Interviewer: The target is the YwpF-like protein from Anoxybacillus.

Target sequence: MKTFKLVALTLLHEQKQDIPLIDGLIINKEDENKQWLIEAYVEQTYRELFTSLKESGATFDALVTISRKTNDPAHVRATVRSITIMSERMSVLMDATLVKRSNLAEVVLEDLVHRGLHGETLLQQFKEHMHTKRG

Starting binder: QKRRRRKKKVFRFVFIDEETNNVYVVMVEVEVEVEEEEEEEINKKIIKKYIKKGRKKYGENLSAAVRLLETFVIEQ

Designer: All structures and binding outcomes here are computer predictions, not measurements.

Interviewer: What does V30A do in the binder's second strand?

Designer: Predicted affinity increases, making this the best design so far. Neither valine nor alanine keeps a lasting contact with the target. Binder A65 now rests against target I27, but the contacts don't show how the substitution brings that about.

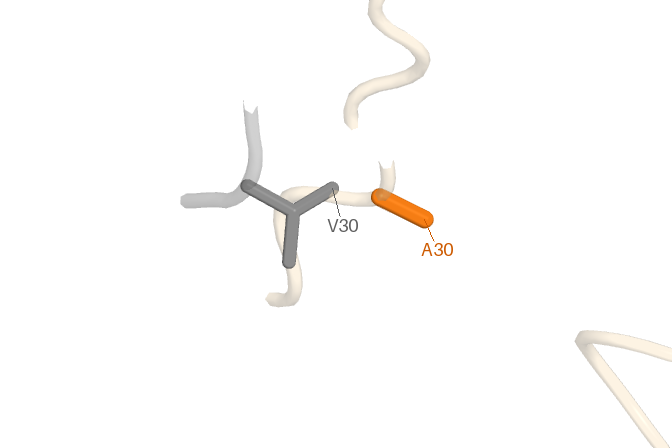
V30A, with the old side chain gray and the new one orange; target residues, blue in these close-ups, are too distant to appear. These views use one predicted model apiece and draw its polar contacts as dashes; the description keeps to bonds found in a majority of the models.

Interviewer: Building on that, what about E70D in the third strand?

Designer: It ranks about the same, so E70 stays. Glutamate forms a salt bridge with target R89, which the shorter aspartate hardly reaches. That bridge seems to contribute little.

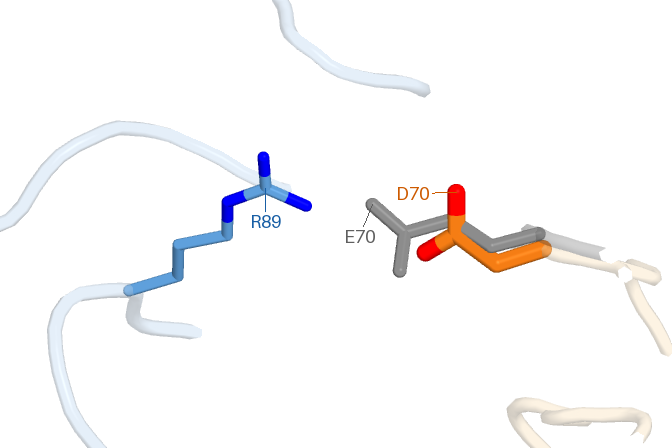
E70D beside target R89.

Interviewer: And A64Q, in the same strand?

Designer: This variant ranks worse. Alanine grazes target M1, while glutamine finds no regular partner. Binder I16 trades target L37 for M1, and binder V14 and A65 lose target E39 and I27, respectively. The longer side chain may disturb the surrounding fit.

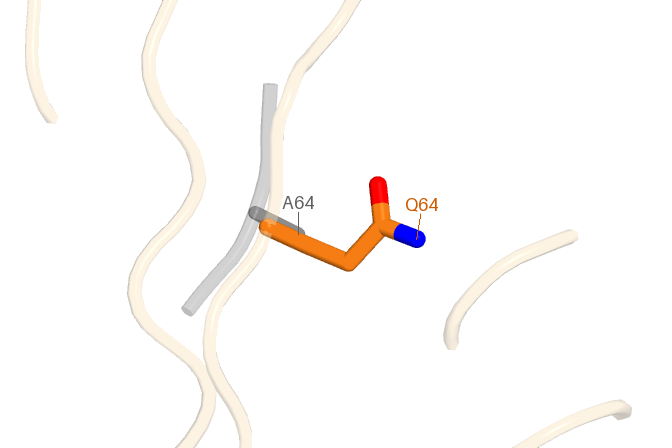
A64Q, with no target residue near enough to show.

Interviewer: How does V23A fare in the second strand?

Designer: It ranks better and joins V30A in the best design so far. Valine lies against target L93, whereas alanine only brushes target L37, R81 and L93. Binder V25 picks up the packing against target L93, so a smaller side chain may let the strand settle more comfortably.

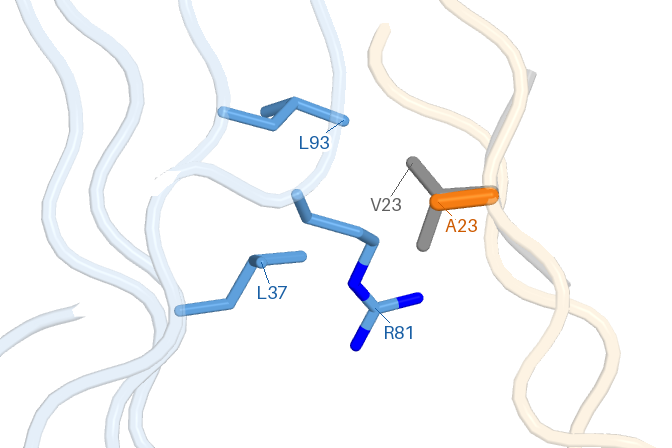
V23A with target L37, R81 and L93.

Interviewer: What happens with R12N+I16V+A23Q?

Designer: Predicted affinity decreases sharply, and the binder has no reliable placement. In the first strand, R12 had salt bridges to target D23 and E39, and I16 covered target I27 and L37. Losing the positive charge, trimming the hydrophobic contact or enlarging binder position 23 could each be responsible.

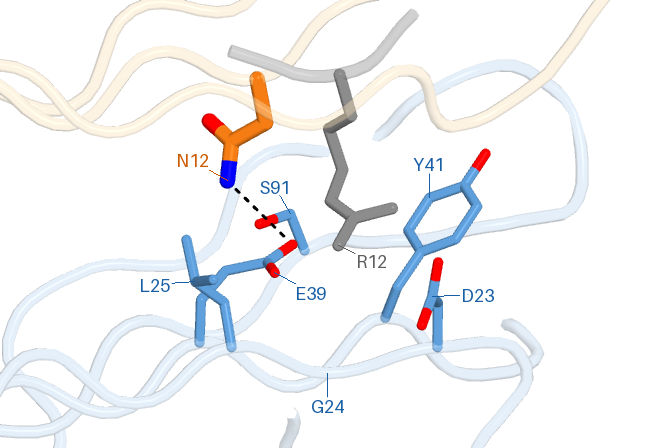
R12N amid target D23, L25, E39 and Y41.

Interviewer: What about A65Y, in the third strand?

Designer: It ranks far worse. Alanine sits against target L25 and I27; tyrosine keeps I27 and reaches target M1 and T3. Meanwhile, binder R12 loses its packing with target D23 and Y41, and binder V14 leaves target I27. The ring probably wedges the first strand away.

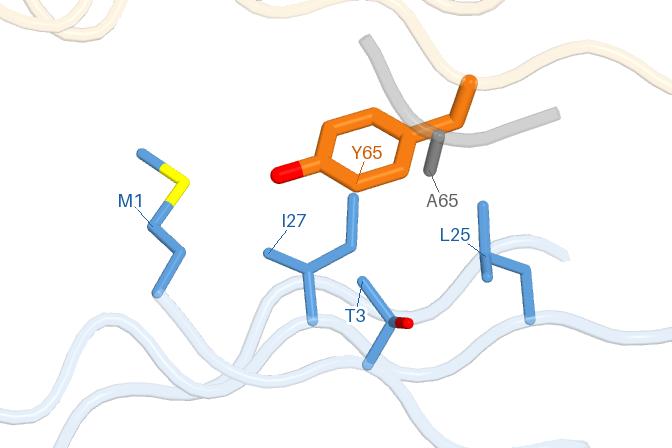
A65Y with target M1, T3, L25 and I27.

Interviewer: And N22D, in the second strand?

Designer: Predicted affinity is essentially unchanged, so N22 remains. Both side chains only skim target R81, apparently too loosely for a negative charge to help.

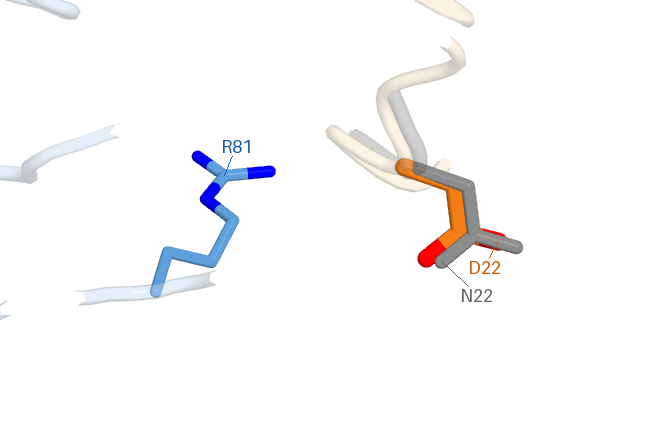
N22D near target R81.

Interviewer: What does A23E do?

Designer: Predicted affinity decreases. The binder adopts a different pose, where glutamate forms a hydrogen bond with target Y41 and a salt bridge with target R89. Alanine's former place beside target L37 and L93 may suit a long, charged side chain poorly. New polar bonds alone don't guarantee a better design.

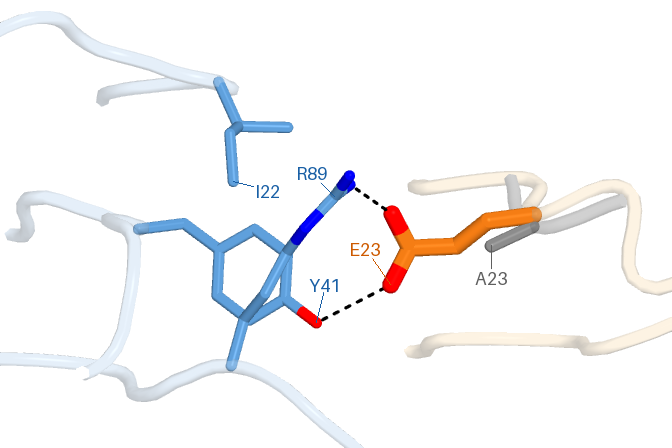
A23E with target I22, Y41 and R89, the old binder overlaid on the new pose.

Interviewer: And the loop substitution E35D?

Designer: The ranking holds level, and it isn't kept. The charge is the same, and neither side chain engages the target consistently.

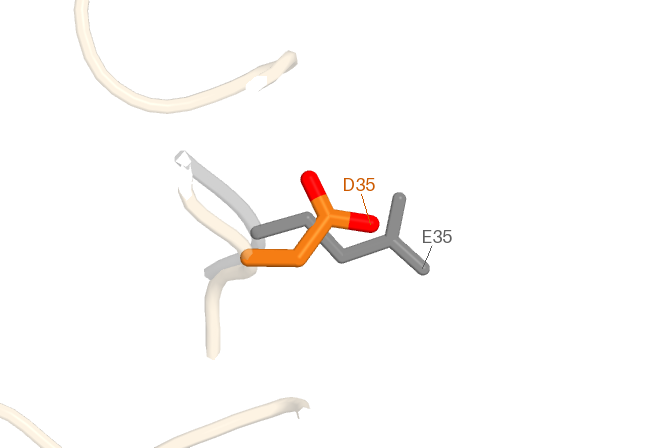
E35D, with no target residue within drawing distance.

Interviewer: How about V14I+R67Y+E70L?

Designer: It ranks about the same and is set aside. In a shifted pose, isoleucine keeps valine's first-strand contacts with target I27 and E39. Tyrosine gives up arginine's salt bridge to target D23, but also removes a positive charge beside target K5. Leucine exchanges the bridge to target R89 for packing against target D23 and Y41. Gains and losses may cancel.

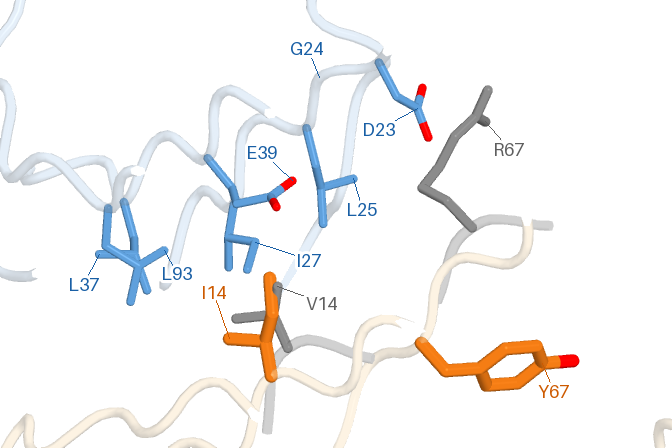
V14I and R67Y with target D23, L25, I27 and E39.

Interviewer: What comes of V26A+A64P+E70L?

Designer: A large decrease in predicted affinity. Binder positions 26 and 64 lose their faint contacts with target M86 and M1, and leucine, unable to bridge to target R89, merely grazes target D23. Binder V25 also leaves target M86 and S91. Proline may distort the third strand, though its effect isn't isolated.

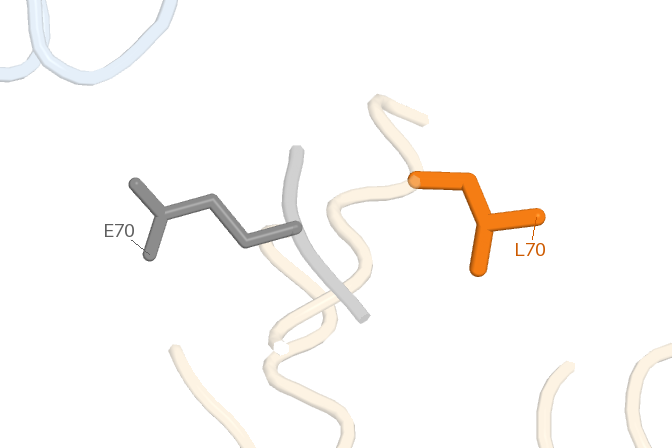
E70L, the old binder overlaid on the new pose, with no target residue close enough to show.

Interviewer: What does R12V+V14W+V25T do?

Designer: It ranks far worse, and the binder can't be placed with confidence. Valine cannot make binder R12's salt bridges to target D23 and E39. Tryptophan adds bulk where binder V14 fits against target I27 and E39, and threonine brings a hydroxyl where binder V25 meets target M86, S91 and L93. Any of these could contribute, although both variants replacing R12 lack a reliable pose, which hints that the arginine matters.

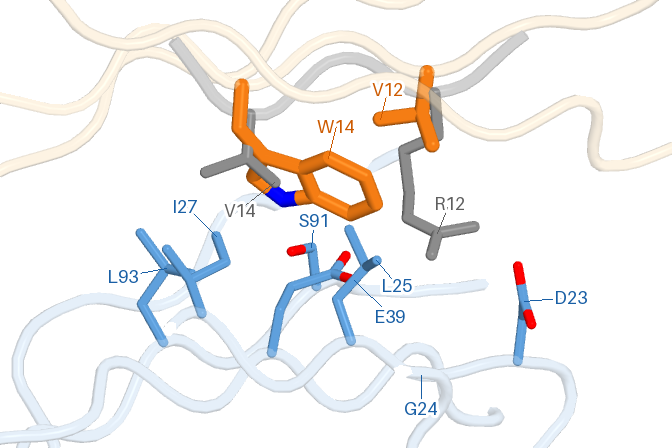
V14W and R12V with target D23, L25, I27 and E39, the variant overlaid on the earlier design's pose.

Interviewer: And E70A alone?

Designer: Predicted affinity hardly moves, so glutamate stays. Alanine drops the salt bridge to target R89 and forms nothing lasting instead. As with aspartate, the bridge looks dispensable in this design.

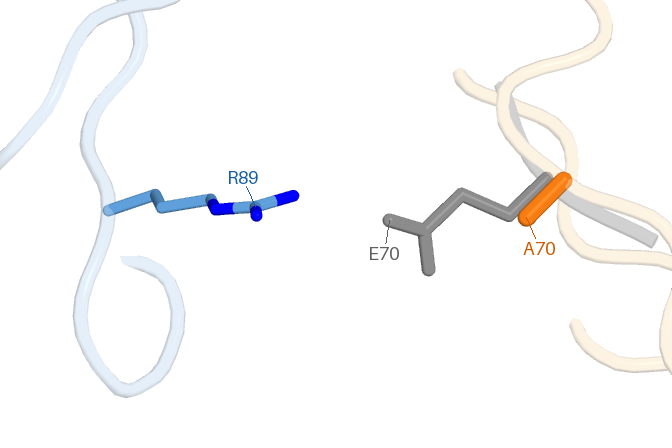
E70A beside target R89.

Interviewer: What about S63P, in the third strand?

Designer: That ranks far worse. Serine rests on target M1, and proline loses that contact. Binder I16 picks it up, but binder V25 and R67 lose packing with target M86 and D23, respectively. Proline restricts the backbone and lacks the amide hydrogen used in strand pairing, which could unsettle the sheet.

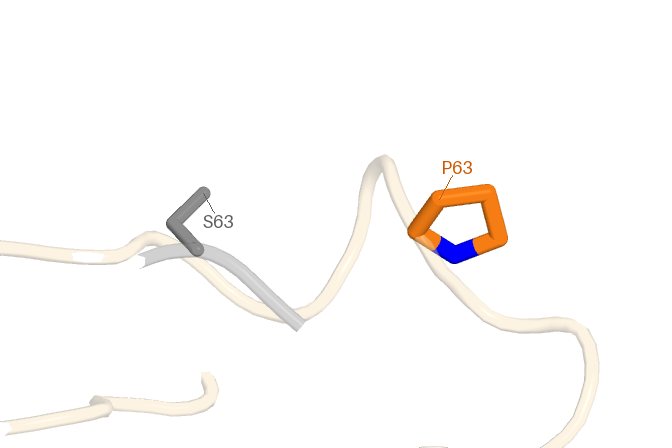
S63P, the old binder superimposed on the new pose, with no target residue in range.

Interviewer: How does A65W fare?

Designer: Predicted affinity decreases steeply. Tryptophan keeps alanine's contacts with target L25 and I27 and adds target M1 and T3, yet binder R12 and V14 lose the same packing as with tyrosine. Both results suggest that a large ring fits here only at the first strand's expense.

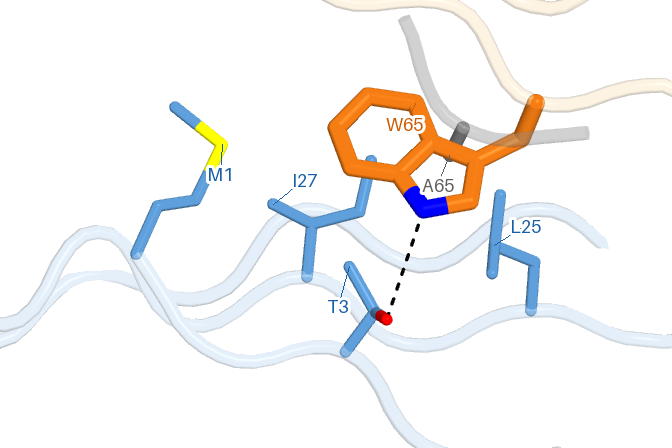
A65W among target M1, T3, L25 and I27.

Interviewer: And N22Q+S63T+R67V?

Designer: The variant ranks much worse. Glutamine still brushes target R81, and threonine still meets target M1. Valine, however, loses arginine's salt bridge to target D23 and its packing along target K5, D23 and L25. That may matter, but the variant containing R67Y lost those too and held level, so the cause is uncertain.

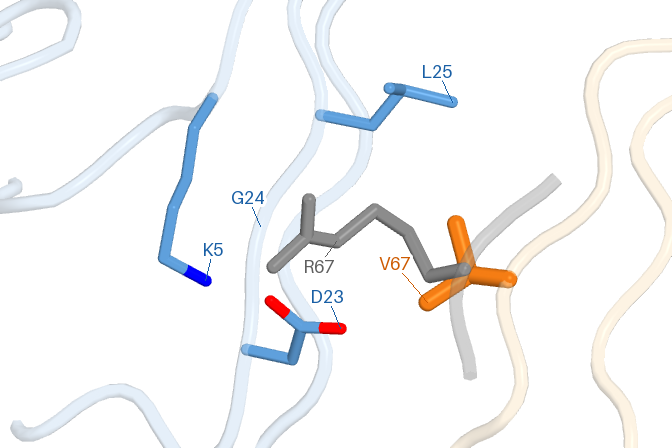
R67V with target K5, D23, G24 and L25.

Interviewer: What does K2R+E31D+R67E do?

Designer: Predicted affinity increases greatly, and all three enter the best design so far. Binder positions 2, in a loop, and 31, in the second strand, have no persistent target contact before or after. At binder position 67, glutamate turns a like-charge encounter with target K5 into a salt bridge, although it now sits near the negative target D23.

The pose shifts: binder K8 hydrogen-bonds to target S87 and binder V10 meets target Y41, while binder R12 loses packing with target D23, E39 and Y41. The charge reversal is a plausible driver, but no variant tests it alone.

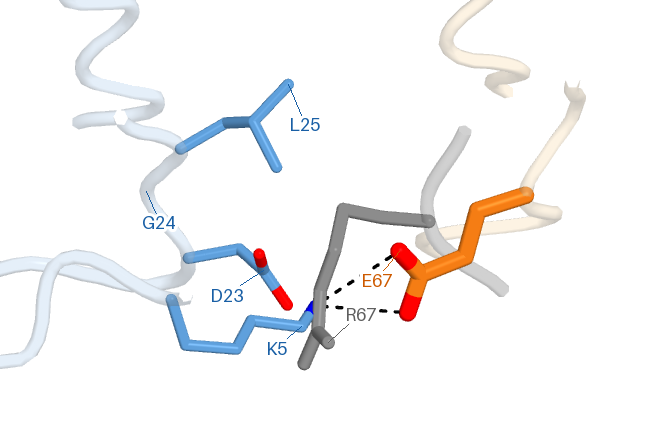
R67E with target K5, D23, G24 and L25.

Interviewer: From there, what about F72D in the third strand?

Designer: It ranks far worse. Phenylalanine lies against target E88 and R89, while aspartate holds on to neither. The pose shifts, and binder K8 loses target S87. The ring probably steadies this end of the interface by covering the carbon portions of those side chains, which a short acid does poorly.

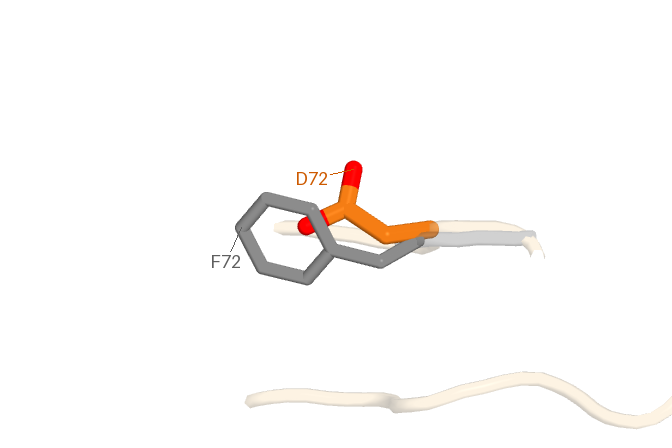
F72D, the old binder overlaid on the new pose, with no target residue near enough to draw.

Interviewer: And V25R+E29N+E67K?

Designer: Predicted affinity decreases by a wide margin, and the pose shifts. In the second strand, valine lies against target E39 and L93; arginine keeps L93 and hydrogen-bonds to target S82, T84 and S91. But asparagine loses glutamate's contact with target M86 and its hydrogen bonds to target S87, while lysine returns a positive charge beside target K5. These losses may outweigh the new bonds, though their shares can't be separated.

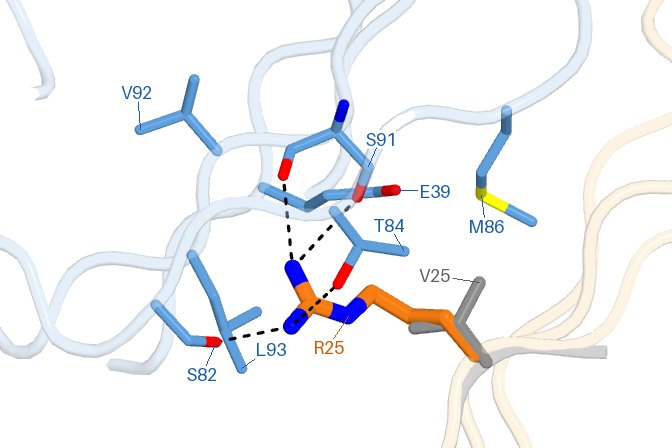
V25R with target E39, S82, T84, M86, S91 and L93, the old binder overlaid on the new pose.

Interviewer: Which design is best overall?

Designer: The one carrying K2R+V23A+V30A+E31D+R67E. It ranks far better than the starting binder, and its interface is predicted with confidence.

Its sequence: QRRRRRKKKVFRFVFIDEETNNAYVVMVEADVEVEEEEEEEINKKIIKKYIKKGRKKYGENLSAAVELLETFVIEQ

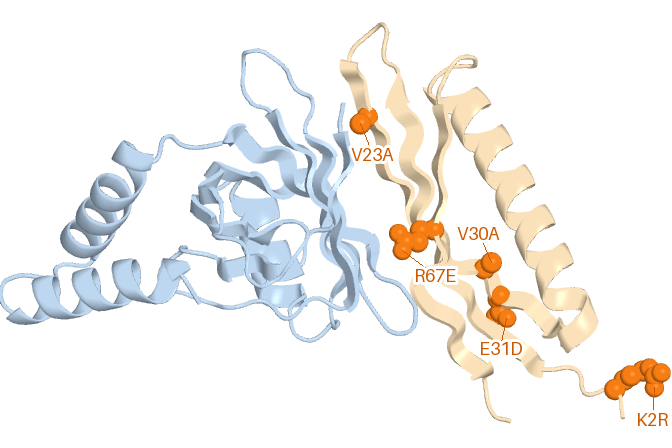
The final complex, with the target pale blue, the binder pale orange and side chains that differ from the start as orange spheres.

Interviewer: What does this target want from a binder?

Designer: The predictions favor a three-stranded face with a hydrophobic middle. Binder V10, V25, M27 and L69 together cover target Y41, M86 and L93, binder I16 meets target M1, and the aromatic binder F72 lies against target E88 and R89. Small side chains are preferred at binder positions 23 and 65, and alanine also does better than valine at 30, for reasons the contacts leave unclear.

Around that middle, the favored design pairs positive binder R12 with target D23 and E39, negative binder E67 with target K5, and the hydrogen-bonding binder K8 and E29 with target S87. Support for these pairs comes only from modelled contacts and combined substitutions. Binder positions 22, 35 and 70 tolerate the single substitutions tried.

The predictions disfavor large rings at binder position 65, glutamate at 23, glutamine at 64, aspartate at 72 and proline in the third strand. Above all, they caution against gaining contacts at one position while disturbing the fit of the rest of the sheet.